How do you grip a patch of protein where greasy side chains lie right beside charges of both signs? A binder has to cover the hydrocarbon while leaving the polar groups with water or a partner. That was the problem posed by this stretch of helix and loop on a carbonic anhydrase from Chamaesiphon.

The target sequence was: MRDSCQCSECDSSQPKLRQHLASLQIDRRQFLRHLVGVGVLTTASTIAPAAARAEKKLPKALVLSCIDYRILEAERYFLSLQNLGGQYDFTALAGASLALSGMPHQYDADAFWDQLDISYRLHQIKKVLILDHQDCAVYKYKIDPSLADNPELELKTHTEYLSRAYWAIRDRYPDLNIELYFVNLNTEVKQISPLAKT

The starting binder was this nanobody: EVQLVESGGGLVQAGGSLRLFCAASGFTVSDYSMAWLRQAPGKRREWVALITFDGLILYADSVKDRFTISRDNAKNTVSLQMNSLKPEDTAIYFCARRGGGGRSLWGQGTQVTVSS

Predicted complex (target, then binder):
């Protein structure tokens, strides 16, 4: 919750910062024109109508992913194949399902619950997807550094914590559909069945 | 000084049982994940059982329902009860400390030999 924009770094008396901000504004206009595409060209004004319509469409799902940069493009592609392109809220927490078990910190779990409540109440989502992945640094740090070298152990470990997350969400939001996935570094995605509740 | 010492290995007939012990010094076993691994001649070291700091217990499919990992916090030990032993269980068994952000720590290993 830091407000860095009211700090000295937002000081307009710094000429290099002003030049950088001006170039960002120019790049934003070019960026917006590129996003609208050839068939929907407008004047140099904002694309507020398209952005407003995107905000009026409600997402179908909330996605929990790890922060690992190696899997994000594969996840985006996978989600588009699930017909969720442009239709999901997104949160990334280091360790994904493990964060819901309070690892490395309980604050990560609290952040997810706040996000889910917002998505559920305000965006009326009906589904949660949890995307764990191969070679997760938080899993290696908290559980076993050799997980990536032991595929059987790795999958069993992720299945357990994915299952705990499944039941924790079901207990709080019994009407949500919950899907669990394990993303390999080779971009393959495996759907995980939750273990029986203990 | 941090160390793990395995014991309890030996020669046993197929169908028999052995109990391995791993004594830890210099750290508390319940603060870490603890694992048993094994290495048969000419093969890679493979995972056998894991007990995590938060109490999750996992087994390799090859030993499930025959082996039981347990932790004794009062004695600061981890053990592996091995029942219905088969010749393919013949290996050097290692106790390992895992997780907790530190280096993996290994014991010297204890030989288990299952005769047919």
């Amino acid at each position: 919750m830091r407000d860095s924009c009211q700090c000295s770094e937002c000081d307009s008396s710094q000429p290099k910062l002003r030049q950088h901000l001006a170039s960002l504004q120019i790049d934003r206009r070019q960026f917006l024109r590129h996003l609208v595409g050839v068939g929907v060209l407008t004047t140099a004004s904002t694309i507020a109508p398209a952005a407003a319509r995107a905000e009026k469409k409600l997402p179908k799902a909330l996605v929990l992913s790890c922060i690992d940069y190696r899997i994000l493009e594969a996840e985006r592609y996978f989600l588009s194949l699930q017909n969720l392109g442009g239709q999901y809220d997104f949160t990334a927490l280091a360790g994904a399902s493990l964060a819901l078990s309070g690892m490395p910190h309980q604050y990560d779990a609290d952040a997810f619950w706040d996000q889910l409540d917002i998505s559920y109440r305000l965006h009326q989502i009906k589904k949660v997807l949890i995307l764990d992945h191969q070679d997760c640094a938080v899993y290696k740090y908290k559980i076993d550094p050799s997980l990536a070298d032991n595929p059987e152990l790795e999958l069993k470990t992720h299945t357990e914590y994915l299952s705990r997350a499944y039941w924790a969400i079901r207990d709080r939001y019994p009407d949500l559909n919950i899907e669990l996935y394990f993303v390999n570094l080779n971009t393959e995605v495996k759907q995980i069945s939750p273990l029986a509740k203990t | 000084e941090v160390q793990l010492v395995e014991s309890g290995g030996g020669l046993v007939q197929a169908g028999g049982s052995l109990r391995l012990f791993c004594a830890a010094s210099g750290f508390t076993v319940s603060d870490y994940s603890m694992a048993w691994l094994r290495q048969a001649p000419g093969k890679r070291r493979e995972w056998v059982a894991l007990i995590t700091f938060d109490g999750l217990i996992l087994y390799a499919d090859s030993v499930k329902d025959r082996f039981t990992i347990s932790r004794d916090n009062a004695k600061n030990t981890v053990s592996l009860q091995m029942n219905s032993l088969k010749p393919e269980d013949t290996a050097i068994y290692f106790c390992a400390r895992r997780g907790g952000g530190g280096r993996s720590l290994w014991g010297q290993g204890t030989q288990v030999t299952v005769s047919s």

Residues are numbered straight along each chain, without an antibody numbering scheme. Every structure and binding outcome here was computed, and none was measured. Each candidate was built from, and compared with, the best design up to that point, the parent sequence.

## Candidate 1: CDR2

We began with Leu50→Ile, Asp54→Gly and Tyr59→His. Leu50 had rested against the target's Leu153, Asp54 had formed a hydrogen bond with Tyr161 and a salt bridge with Arg164, and Tyr59's backbone had hydrogen-bonded to Lys156. This variant's predicted binding was far weaker than the parent's. No reliable placement emerged. Losing the carboxylate may have mattered, but the three effects could not be separated.

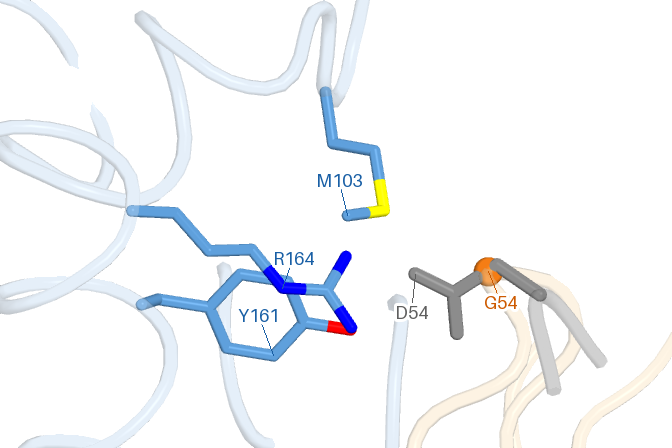
Asp54→Gly beside the target's Met103, Tyr161 and Arg164, with the old side chain gray, the new one orange and target residues blue. Here and below, any dashes link polar atoms that lie close in one sampled model; the discussion ignores those that don't recur across predictions.

## Candidate 2: position 56

Next came Leu56→Ile, where the CDR2 leucine had lain against the target's Glu160 and Tyr161. The change was predicted to make a tighter binder, and it was carried forward. Isoleucine kept both partners. The binder's Asp54 now also leaned on Tyr161 and its Leu58 reached Glu160, while its Phe53 lost Lys142. Branching nearer the backbone perhaps settled the loop against the helix.

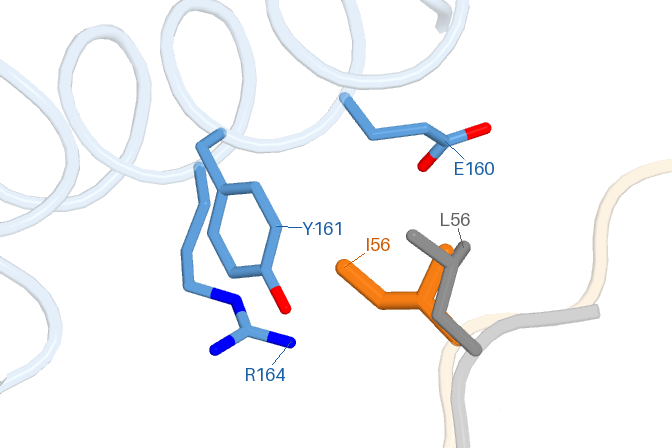
Leu56→Ile with the target's Glu160, Tyr161 and Arg164.

## Candidate 3: position 33

In CDR1 we had Ser33→Thr. The serine had hydrogen-bonded to the backbone of the target's Ile143. The likely effect was binding neither stronger nor weaker, so the parent stayed. Threonine made the same bond, suggesting room for a methyl group but no reward for it.

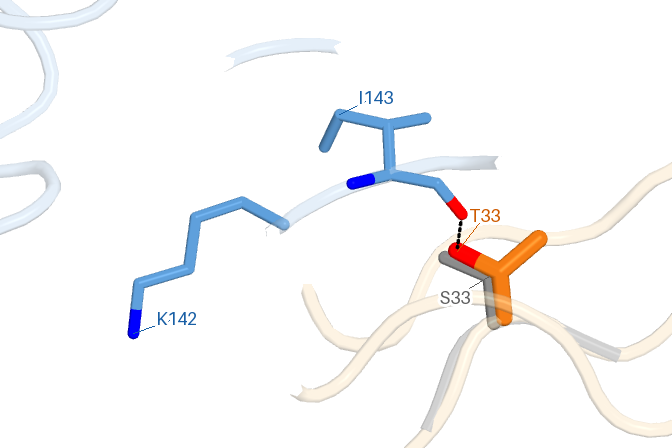
Ser33→Thr with the target's Lys142 and Ile143.

## Candidate 4: positions 54, 98 and 101

Now consider Asp54→Leu, Arg98→Glu and Gly101→Asn. Asp54 had held the target's Tyr161 and Arg164. In CDR3, Arg98 had formed a salt bridge with Asp144 and touched Pro145, and Gly101 had bonded to Tyr141, backbone to backbone. Here's what the trio did: it sharply lowered predicted affinity. The binding geometry became uncertain, plausibly because two salt bridges were removed at once.

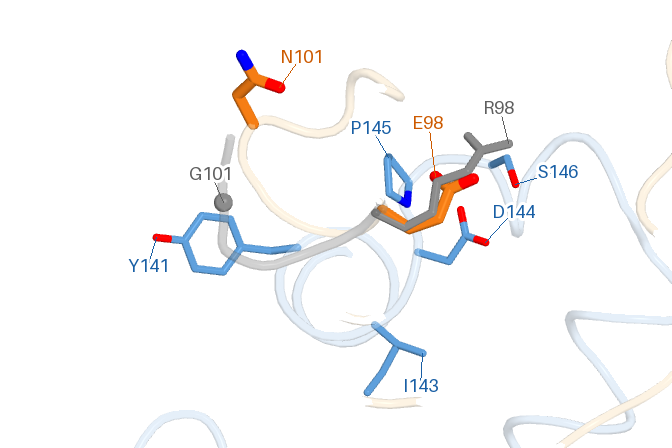
Arg98→Glu and Gly101→Asn, laid onto the parent's pose, with the target's Tyr141, Ile143, Asp144, Pro145 and Ser146.

## Candidate 5: positions 54, 98 and 99

Then came Asp54→Glu, Arg98→Thr and Gly99→Ser. The first two had paired with the target's Arg164 and Asp144, while Gly99 had only grazed the stretch from Tyr141 to Pro145. Binding dropped steeply, per the model, and no dependable arrangement was found. Glutamate preserved one charge at a longer reach and threonine erased the other, but no single change could be blamed.

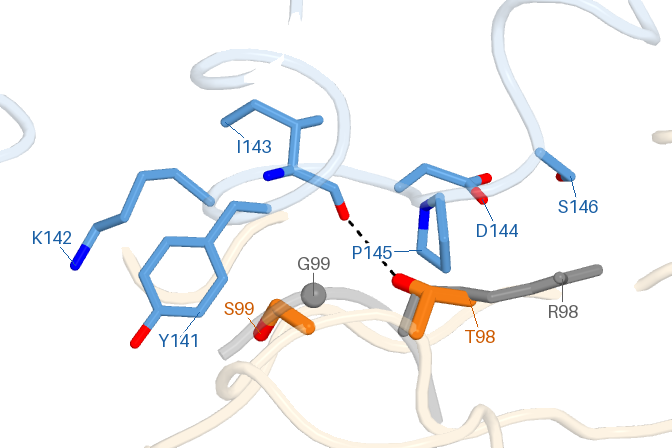
Arg98→Thr and Gly99→Ser with the target's Tyr141 through Ser146.

## Candidate 6: position 98

What about Arg98→Asp alone? The arginine had lain along the target's Asp144 and Pro145, pairing with the former's charge. Predicted binding was far weaker than the parent's, without a trustworthy pose. A short acid facing another acid would presumably swap attraction for repulsion, besides giving up the long side chain's contacts.

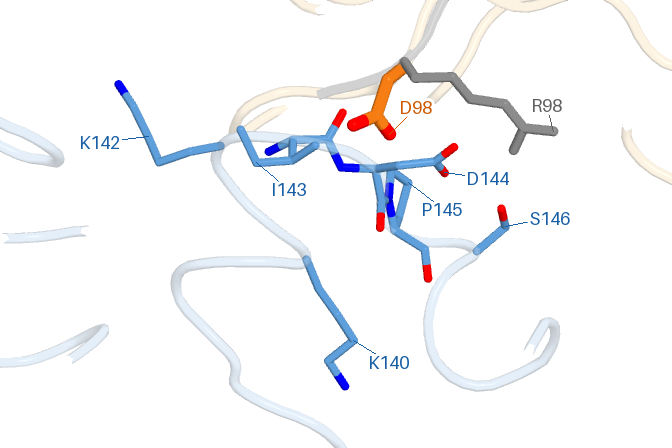
Arg98→Asp, laid onto the parent's pose, with the target's Lys140 and Lys142 through Ser146.

## Candidate 7: position 54

Asp54→Ala also came singly, replacing the partner of the target's Tyr161 and Arg164. It likely made a much looser binder, one that could not be placed with confidence. A methyl group supplies neither hydrogen bond nor salt bridge, so the carboxylate appeared to be an anchor. Its loss might have been enough to explain candidates 1 and 4.

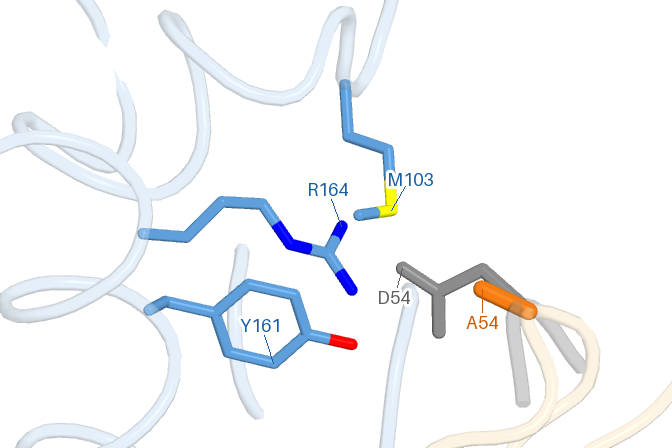
Asp54→Ala, laid onto the parent's pose, with the target's Met103, Tyr161 and Arg164.

## Candidate 8: positions 50, 56 and 101

Here we had Leu50→Phe, Ile56→Val and Gly101→Phe. Leu50 had touched the target's Leu153, Ile56 its Glu160 and Tyr161, and Gly101 the backbone of Tyr141. The expected effect was much weaker binding. Phe50 reached Ile143 and Asp144 as well as Leu153, and Val56 kept its partners. Phe101 lay against Tyr141 without the backbone bond, and the binder's Arg98 lost Pro145. Crowding or the missing bond could have been responsible.

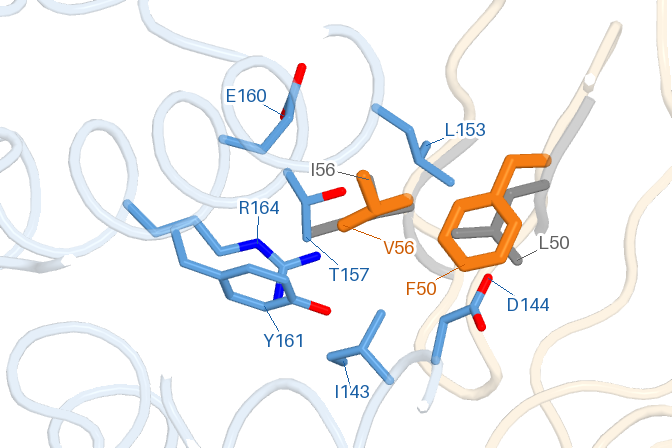
Leu50→Phe and Ile56→Val with the target's Ile143, Asp144, Leu153, Thr157, Glu160, Tyr161 and Arg164.

## Candidate 9: positions 33, 54 and 101

This one combined Ser33→Met, Asp54→Ala and Gly101→Phe. Ser33 and Gly101 had bonded to the target's backbone at Ile143 and Tyr141, and Asp54 to Tyr161 and Arg164. The combination greatly lowered computed affinity and left the pose unresolved. Since Asp54→Ala had done that alone, we learned little about its companions.

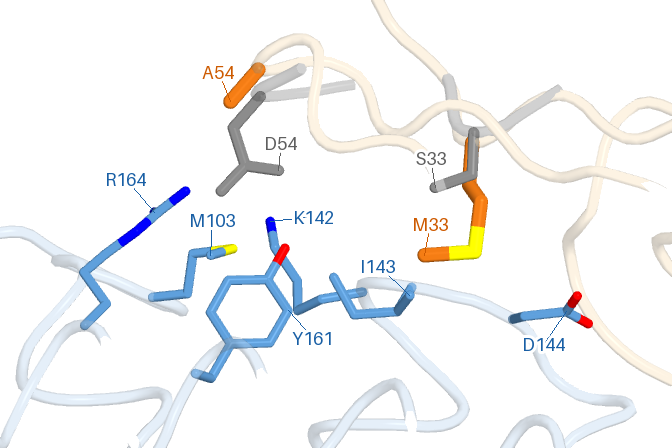
Asp54→Ala and Ser33→Met, laid onto the parent's pose, with the target's Met103, Lys142, Ile143, Asp144, Tyr161 and Arg164.

## Candidate 10: position 33

We returned to CDR1 with Ser33→Gln, replacing the hydroxyl that had met the target's Ile143 backbone. Modelled binding fell a long way, and no convincing complex formed. Glutamine can hydrogen-bond too, but it was probably too long for a gap that suited serine and threonine.

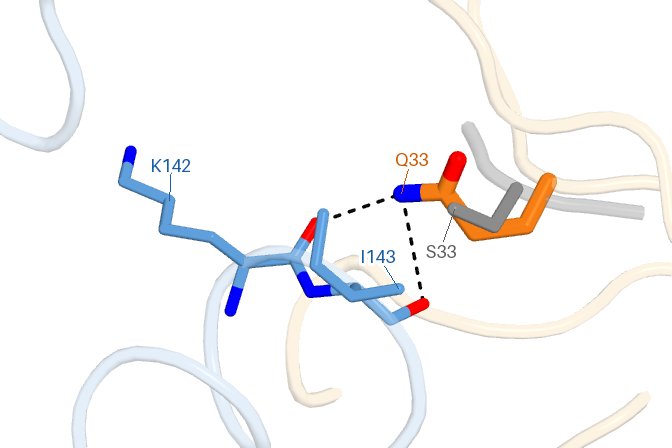
Ser33→Gln with the target's Lys142 and Ile143.

## Candidate 11: positions 54, 56 and 101

Next were Asp54→Gly, Ile56→Leu and Gly101→Ser. The old residues had engaged the target's Tyr161 and Arg164, Glu160 and Tyr161, and Tyr141, respectively. This variant's binding was predicted to be far weaker than the parent's, with its position in doubt. The missing carboxylate was again my leading suspect, though the candidate also undid the earlier gain at 56.

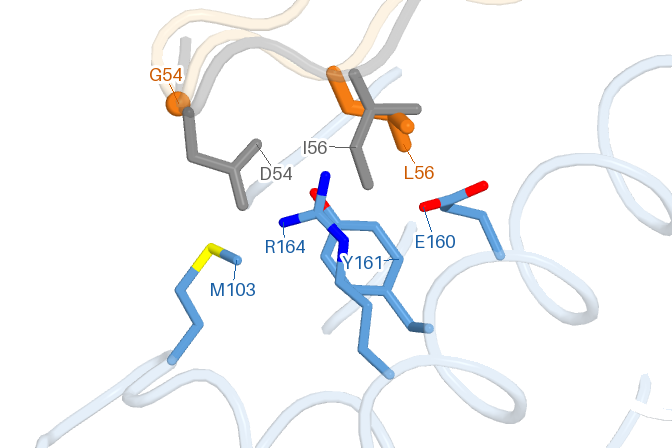
Ile56→Leu and Asp54→Gly with the target's Met103, Glu160, Tyr161 and Arg164.

## Candidate 12: position 50

Leu50→Tyr put a phenol where leucine had met the target's Leu153. It likely made a looser binder. Yet Tyr50 kept Leu153, and both touched and hydrogen-bonded to Asp144. The binder's Thr52 gained Ile143, while its Arg98 lost Pro145. The ring may have intruded on the arginine's space, although the contacts did not clearly explain the decline.

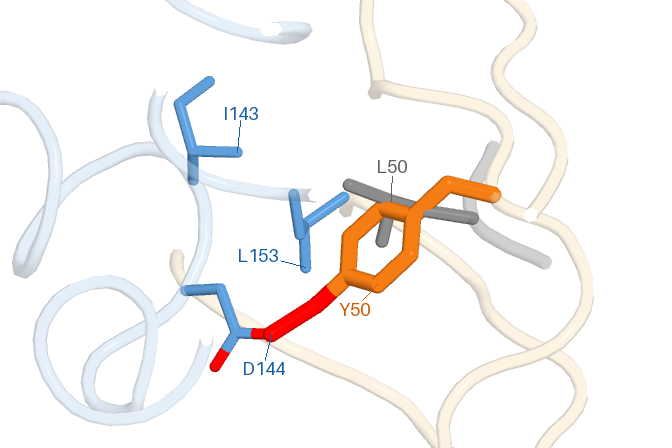
Leu50→Tyr with the target's Ile143, Asp144 and Leu153.

## Candidate 13: position 56

Now take Ile56→Val by itself, trimming the side chain that lay on the target's Glu160 and Tyr161. The predicted effect was essentially no difference, and isoleucine stayed. Valine kept both contacts. Both residues branch at the beta carbon, unlike leucine, so shape seemed to count for more than size. This also pointed to the phenylalanines, singly or together, as the trouble in candidate 8.

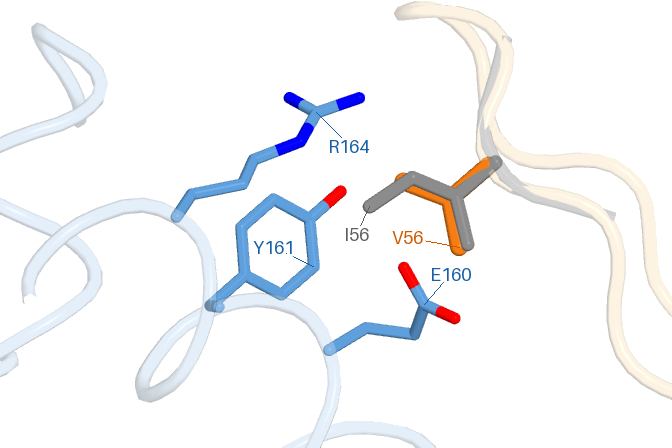
Ile56→Val with the target's Glu160, Tyr161 and Arg164.

## Candidate 14: position 58

With Leu58→Ile, we altered a CDR2 residue that had covered the target's Lys156, Thr157 and Glu160. The change raised predicted affinity and joined the parent sequence. Isoleucine held all three and added Leu153. The binder's Thr52 gained a hydrogen bond to Tyr161, though its Arg98 lost Pro145. The new shape probably fitted the helix more closely.

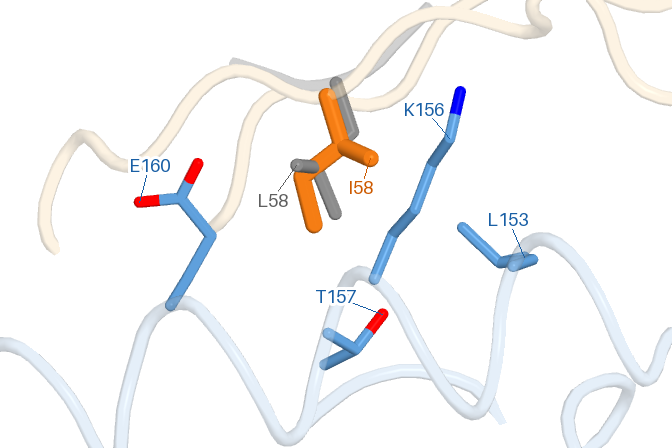
Leu58→Ile with the target's Leu153, Lys156, Thr157 and Glu160.

## Candidate 15: CDR3

Here the changes were Gly100→Asn, Gly102→Arg and Ser104→Thr. Gly100 had bonded backbone to backbone with the target's Tyr141, Gly102 had no steady partner, and Ser104 had just brushed Pro145. Binding rose, per the model, and all three were kept. Asn100's backbone bonded to both Tyr141 and Lys142, and the binder's Arg98 regained Pro145. Arg102 still had no steady partner, and Thr104 only skimmed Pro145. Replacing two glycines may have steadied the loop, but the credit belonged to the group.

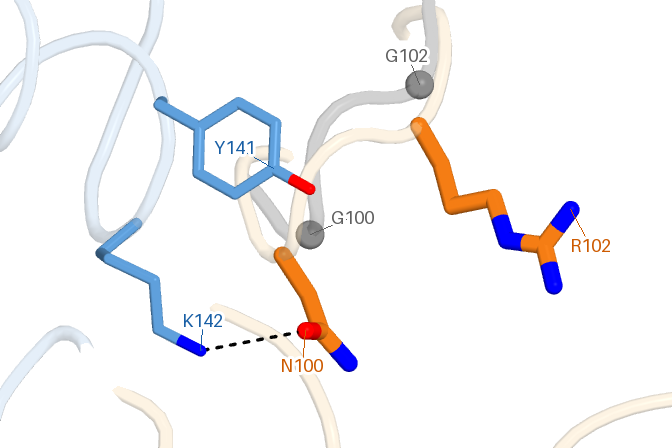
Gly100→Asn and Gly102→Arg with the target's Tyr141 and Lys142.

That brought us to the best design overall: EVQLVESGGGLVQAGGSLRLFCAASGFTVSDYSMAWLRQAPGKRREWVALITFDGIIIYADSVKDRFTISRDNAKNTVSLQMNSLKPEDTAIYFCARRGNGRRTLWGQGTQVTVSS

It carried Leu56→Ile, Leu58→Ile, Gly100→Asn, Gly102→Arg and Ser104→Thr. Its predicted binding was far stronger than the starting nanobody's, and its interface was modelled with confidence.

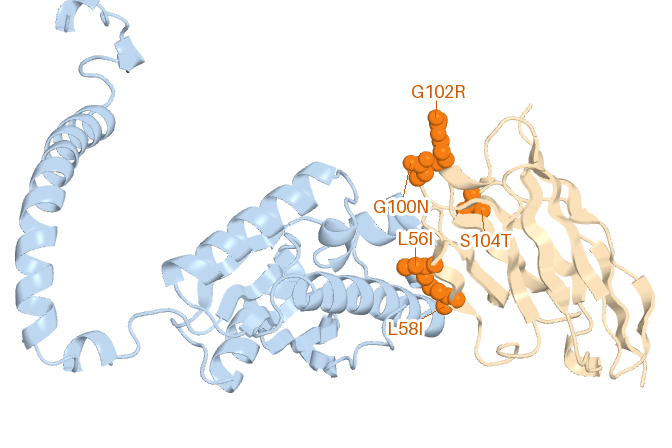
The final complex, with the target pale blue, the binder pale orange and side chains that differ from the start as orange spheres.

So what does this target want? The predictions favored two charged anchors on the binder: Asp54 facing the target's Tyr161 and Arg164, and Arg98 facing its Asp144. Along the helix they favored beta-branched hydrocarbon, isoleucine or valine at 56 and isoleucine at 58, with leucine at 50. The binder's Trp47, Tyr59 and Asp61 also contacted that helix, though none was varied alone.

Against the target's loop, the predictions favored a small hydroxyl at 33 and backbone hydrogen bonds from 100 and 101. Glycine remained at 101, although its replacements only ever came with other changes. They argued against removing or reversing the anchoring charges, a long side chain at 33, and an aromatic ring at 50, even one that added contacts.